A tyrosine set in a loop, just beyond the end of a helix, marked the site on the target, a bacterial DUF4911 domain-containing protein. The binder was a 113-residue nanobody, numbered sequentially along its chain. All structures and binding effects described here were predicted by a model, and none is an experimental finding.

Target sequence: METLKILYRIPSQYIAYLKTTIESYDGMAVVTTVDPQAALVELKVSPGCETLIHELLDHLTIYENIPLTRIVRPGPNQP

Starting nanobody: EVQLVESGGGVVQPGGSLRLSCVASRITSRLAFMAWYRQTPGNQRDWLATIHIGGIARYADSVKGRFTVSRDNAKNTVYLQMNSLRPEDTALYYCRDVLRGYWGQGTLVTVSS

Predicted structure:
């Protein structure tokens, strides 16, 4: 299965929390800060961990009220 | 089939304290991302607190300063210390393994004279 890459915008004050949260679970996903000033992070989700990541992000947004916005990355040839 | 067991609920007077415990029914489960919720009849479950395996904790505003979540990794147990209890804290209290979606059966806390 291929690694899923998901781009999110998250306010900068929560980036460390998100990274620490995900890193607490060996091998679930890798979090890379793409642009700290634009508040962009990329999640590289391990195969089979998509549901786990979905549950985590839903908890953060729905219950902890941390605003996460998925960003659709335009390709080089897309309009 | 119950994966999580809450305990420590009971009847207590206003101003009192209780400590709830949540332990995995199978010892091999890690309680890595755990949260406490409560529910009154006719309402959705309200989030109270979250604790990570690394010890970072967050709290809902309604309980901040009165409730403390903690963990004992050696015992695979998460605790909720509830102080200064009020009648409105009367509810069924649940722990949840957030990543796996597991809920416990709940432990009842009643705060009354």
């Amino acid at each position: 299965m291929e690694t899923l890459k998901i781009l999110y915008r998250i306010p900068s004050q929560y980036i460390a929390y998100l990274k620490t949260t995900i890193e607490s679970y060996d091998g679930m996903a890798v979090v890379t800060t793409v642009d700290p000033q634009a508040a962009l992070v990329e999640l590289k989700v391990s195969p089979g961990c998509e549901t786990l990541i979905h549950e985590l992000l839903d908890h953060l947004t729905i219950y902890e009220n941390i605003p996460l916005t998925r960003i659709v990355r335009p390709g080089p040839n897309q309009p | 089939e119950v994966q999580l067991v809450e305990s420590g609920g009971g009847v207590v007077q206003p101003g009192g304290s209780l400590r709830l415990s949540c332990v995995a029914s199978r010892i091999t489960s890690r309680l890595a991302f755990m949260a406490w919720y409560r529910q009154t009849p006719g309402n959705q479950r309200d989030w109270l607190a979250t604790i990570h395996i690394g010890g970072i904790a967050r709290y809902a505003d309604s309980v901040k300063g009165r409730f403390t979540v903690s963990r004992d990794n050696a015992k695979n147990t998460v605790y909720l210390q509830m102080n200064s209890l009020r009648p409105e804290d009367t509810a069924l209290y649940y722990c949840r393994d957030v990543l796996r979606g597991y809920w416990g059966q709940g432990t009842l806390v009643t705060v009354s004279s």

That tyrosine, target Y25, lay near two helical stretches, one bearing Y17, T20, T21 and S24 and the other L52, E55, L56, H59, Y63 and E64. Each mutant was compared with the parent sequence, meaning the best design up to that point.

T50I, in CDR2, was predicted to impair binding. Binder T50 had formed hydrogen bonds with target H59 and E64, and the mutant could not be placed reliably on the target. Isoleucine lacks a hydroxyl, so it probably left these polar groups without a partner.

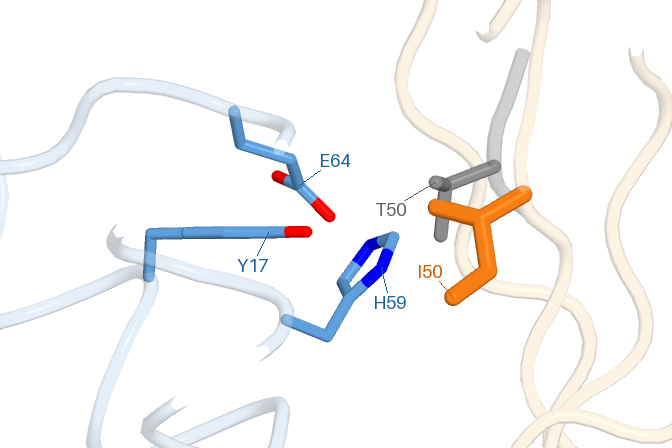
T50I beside target Y17, H59 and E64, with the old side chain in gray, the new one in orange and target residues in blue. Here and below, any dashes link polar atoms that lie close in one sampled model; a bond that most other predictions lack is treated as absent in the text.

Binding was modelled for H52F, also in CDR2, which weakened it. The histidine had rested against target Y17 and T21, whereas phenylalanine gave no dependable binding geometry. The larger ring may have crowded this helix.

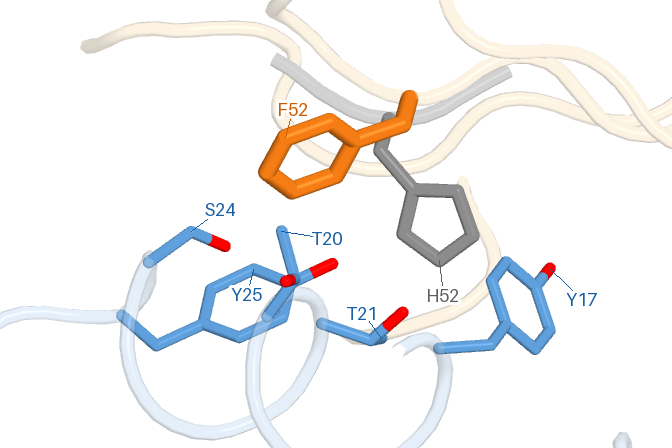
H52F with target Y17, T20, T21, S24 and Y25.

Taken on its own, R58D in CDR2 was predicted to disfavor binding. The arginine had contacted target Y17, E64 and I66, forming a salt bridge with E64 and a hydrogen bond to its backbone. The mutant's placement was uncertain. Aspartate is short and would bring a negative charge toward the glutamate, a likely mismatch.

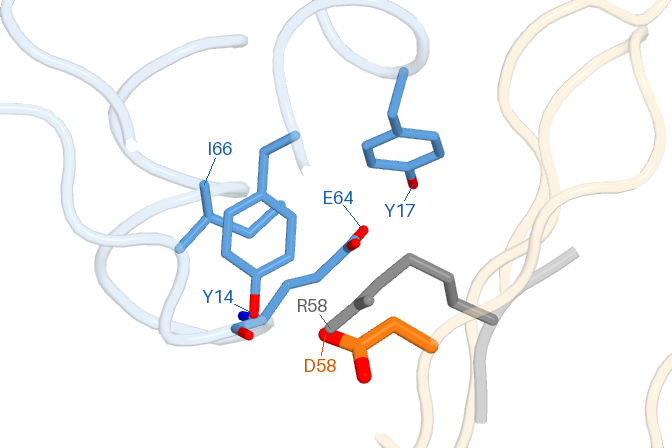
R58D with target Y14, Y17, E64 and I66.

I53V, in CDR2, had no appreciable predicted effect on binding. Valine lay against target S24 as isoleucine had, suggesting that the extra carbon added little. The parent sequence was retained.

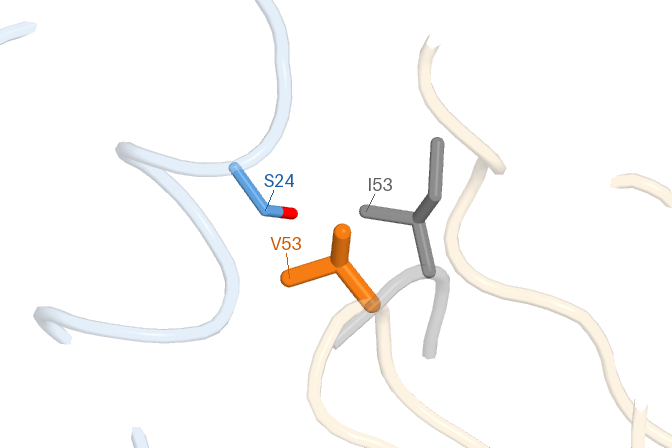
I53V with target S24.

Binding was computed for T50L, which reduced it. The model found no convincing arrangement of the complex. Like isoleucine, leucine could not supply the hydrogen bonds to target H59 and E64, and moving the branch point did not compensate.

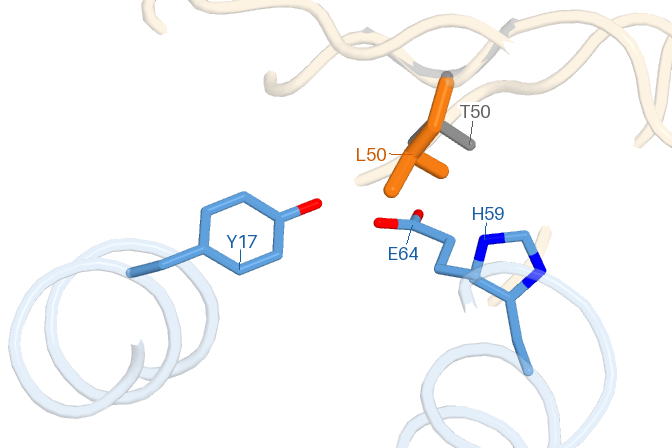
T50L laid onto the parent's pose, with target Y17, H59 and E64.

By itself, R58M appeared to disfavor binding in the model, and again no reliable complex emerged. Methionine is long and flexible but cannot form a salt bridge with target E64. Charge repulsion alone was therefore unlikely to explain the aspartate result.

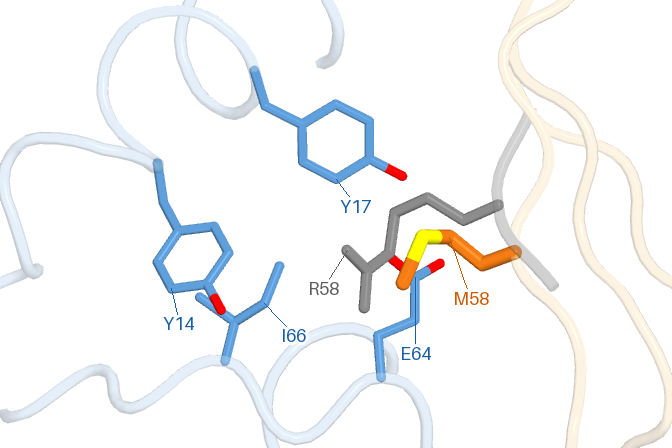
R58M with target Y14, Y17, E64 and I66.

H52A was predicted to leave binding essentially unchanged and was not carried forward. The histidine's packing on target Y17 and T21 gave way to a marginal contact with T21. The ring thus seemed to contribute little net benefit.

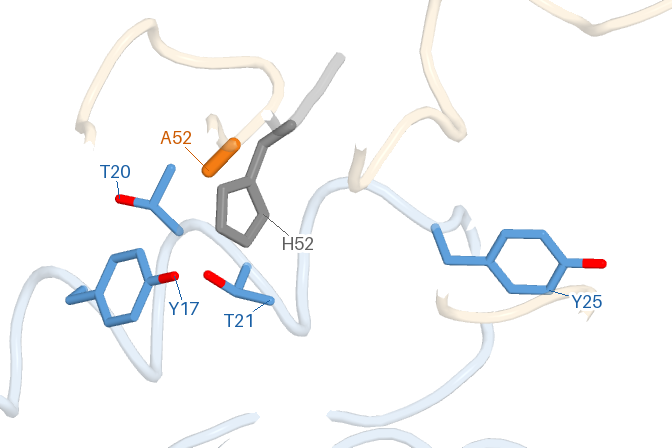
H52A with target Y17, T20, T21 and Y25.

Binding was evaluated for R58Y, which lowered the predicted affinity and left the nanobody's position unresolved. Tyrosine offers a ring and a hydroxyl but no charge. All three replacements at this position were consistent with a need for a long, positive side chain near target E64 in this pose.

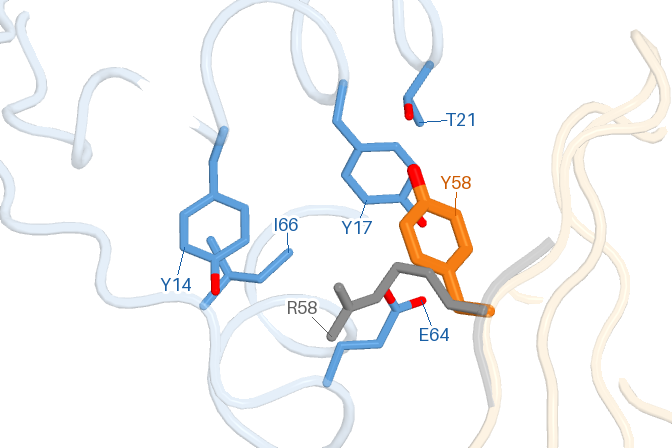
R58Y laid onto the parent's pose, with target Y14, Y17, T21, E64 and I66.

Taken alone, L99G in CDR3 was predicted to favor binding, and it became the parent sequence. Leucine had packed against target Y25 and L56, while glycine hydrogen-bonded to Y25 through its backbone. Binder A32 gained contact with target S24, W47 with H59, and T50 a hydrogen bond to Y17, although R58 lost contact with I66. Removing the side chain probably let the nanobody settle more closely around Y25.

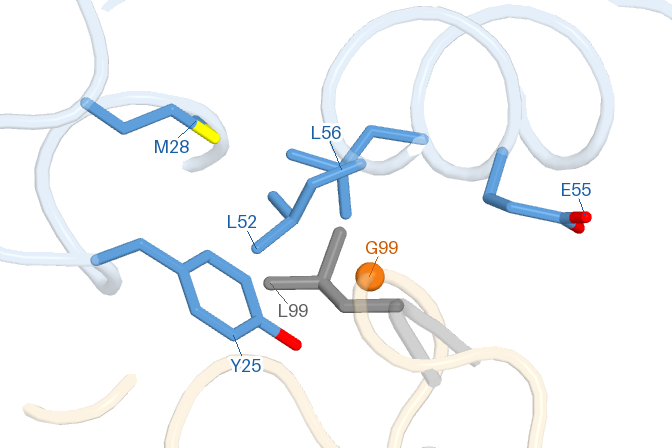
L99G with target Y25, M28, L52, E55 and L56.

T50V appeared to impair modelled binding. In the new parent, T50 hydrogen-bonded to target Y17 and packed on H59, and valine kept only the packing. The hydrogen bond from binder Y37 to H59 and the contact of binder D97 with Y25 also disappeared. Because valine nearly matches threonine in shape, this result pointed to the hydroxyl as the feature missing from all three replacements.

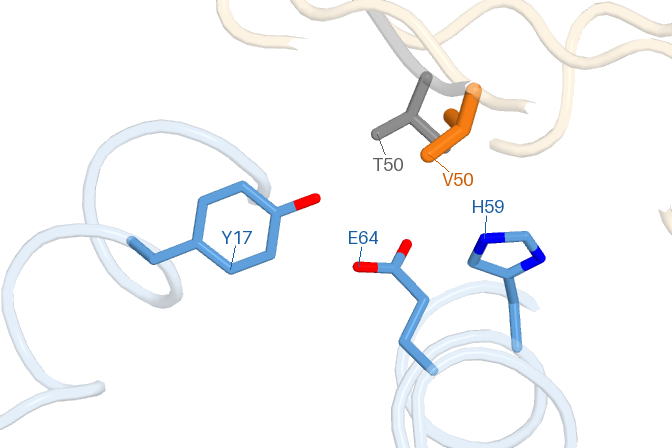
T50V with target Y17, H59 and E64.

Binding was modelled for F33L, in CDR1, which neither helped nor hurt it, so the parent was kept. Phenylalanine had spanned target Y17, T21, Y25, L56 and H59. Leucine reached only Y25 and L56 but preserved the backbone hydrogen bond to Y25. Binder T50 moved its hydrogen bond from Y17 to H59, R58 regained I66, and D97 lost Y25. The broad aromatic contact was apparently dispensable.

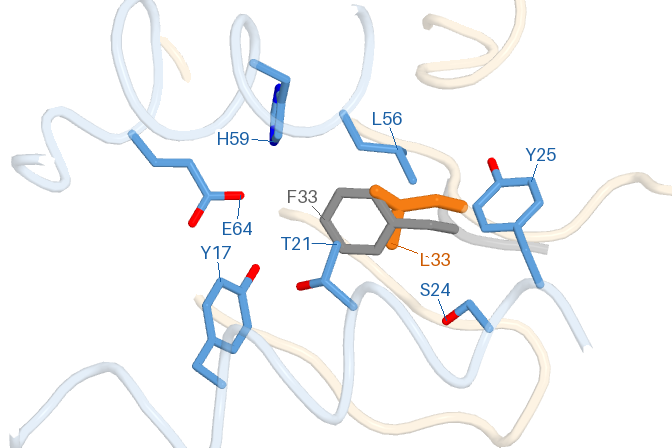
F33L with target Y17, T21, S24, Y25, L56, H59 and E64.

On its own, G99Y was predicted to disfavor binding strongly. The parent's glycine had brought its backbone within hydrogen-bonding distance of target Y25, but the mutant yielded no trustworthy complex. A bulky ring probably obstructed that approach.

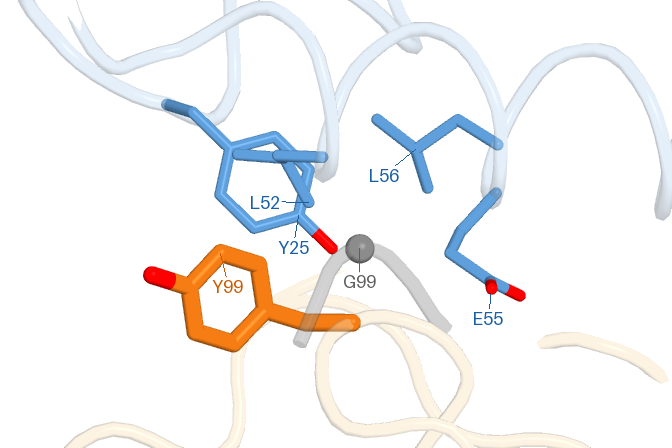
G99Y with target Y25, L52, E55 and L56.

F33T was predicted to improve binding and joined L99G in the parent sequence. Threonine gave up most of the phenylalanine's packing, but kept both the contact and the backbone hydrogen bond with target Y25, and added a hydrogen bond to the backbone of T21. Binder T50 and R58 adjusted as they had with leucine, while D97 kept its contact with Y25. Since leucine had been neutral, the gain may have come from the hydroxyl or the still smaller size.

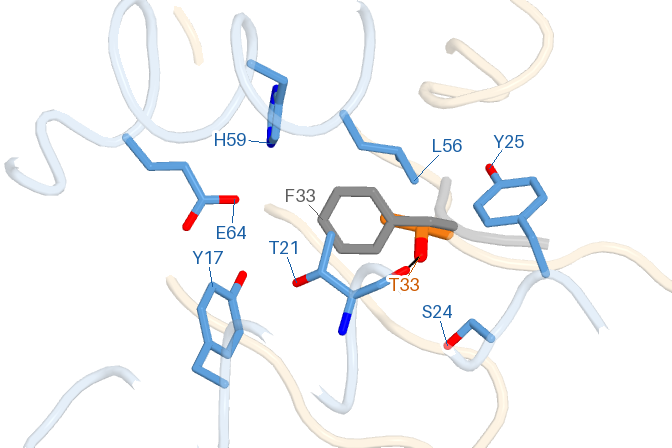
F33T with target Y17, T21, S24, Y25, L56, H59 and E64.

Binding was computed for H52G, which strengthened it, and the mutation was carried forward. Histidine had packed on target Y17, T20 and T21, whereas glycine only grazed Y17 and E64, and the nanobody shifted on the target. CDR1 formed new hydrogen bonds, from T28 to target D26, from S29 to the backbone of S24, and from R30 to S24. In exchange, A32 lost contact with S24, and T33 lost its T21 hydrogen bond and its packing on Y25. Clearing position 52 probably allowed this repositioning. Alanine had brought no gain, but it was tested in an earlier parent, so the difference could not be assigned to its methyl group alone.

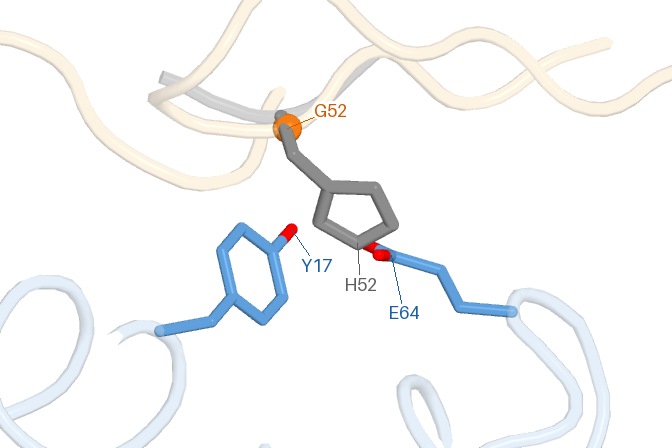
H52G with target Y17 and E64, the previous binder being laid onto the new pose.

Taken on its own, G99L, which restored the original residue, was predicted to weaken binding greatly. Glycine had only lightly touched target Y25, M28, L52 and L56, and leucine packed on Y25, L52 and L56. Framework Y37 and W47 also gained contacts along the helix bearing H59. However, all three new CDR1 hydrogen bonds were lost, suggesting that the side chain pushed the nanobody out of its more favorable position.

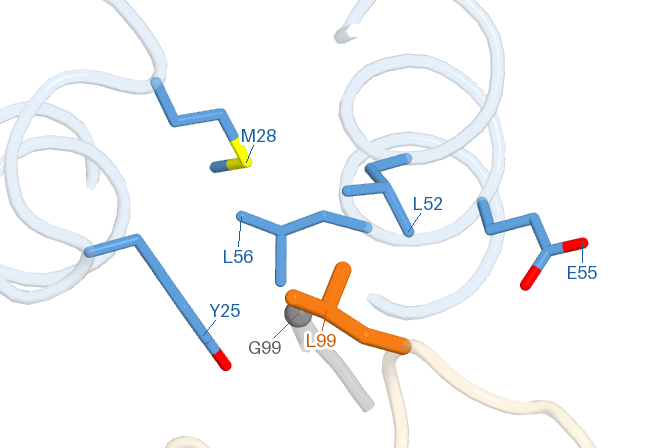
G99L with target Y25, M28, L52, E55 and L56.

R96Q, in CDR3, appeared to have little effect on predicted binding, and the parent was retained. The arginine's salt bridge with target E55 was replaced by a faint contact with H59. The contacts did not explain why this loss cost so little.

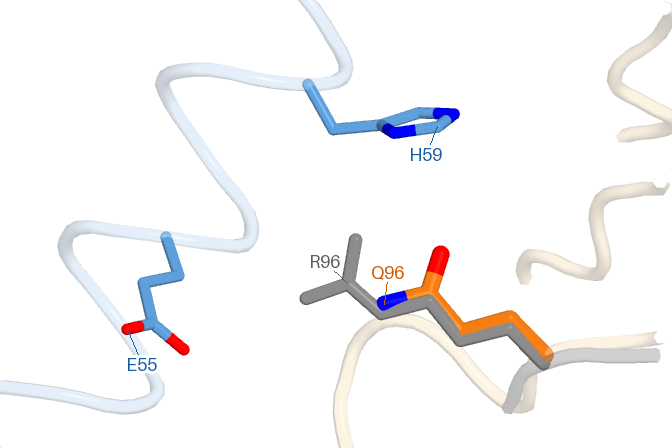
R96Q with target E55 and H59.

The best design overall carried F33T, H52G and L99G, and was predicted to bind far better than the starting nanobody, with a confidently modelled interface.

Final nanobody: EVQLVESGGGVVQPGGSLRLSCVASRITSRLATMAWYRQTPGNQRDWLATIGIGGIARYADSVKGRFTVSRDNAKNTVYLQMNSLRPEDTALYYCRDVGRGYWGQGTLVTVSS

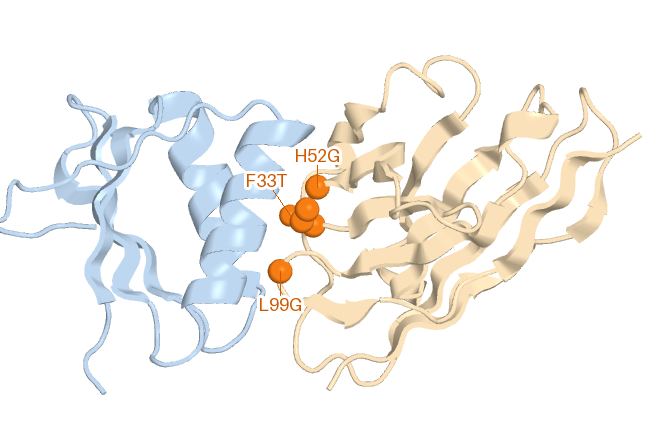
The final complex, with the target in pale blue, the binder in pale orange and side chains that differ from the start as orange spheres.

The predictions favored a binder that approached target S24, Y25 and D26 closely with polar groups. In the final model, binder T28, S29, R30 and R100 and the backbone of T33 supplied hydrogen bonds there, while A32 and R100 packed on Y25. Nonpolar contacts came from binder I53 on target Y17 and T20, V98 on L56 and H59, and W47 on Y63. Position 50 favored threonine, whose hydroxyl could engage target H59. Position 58 favored arginine near E64, although it was varied only in the starting pose and made only packing contacts, with Y63 and E64, in the final one. The salt bridge from binder R96 to target E55 appeared optional.

The predictions also favored a small polar residue at binder position 33 and glycine at 52 and 99. They argued against purely hydrophobic side chains at 50, acidic or neutral replacements at 58, phenylalanine at 52 and, most strongly, bulk at 99, even where it added hydrophobic contact.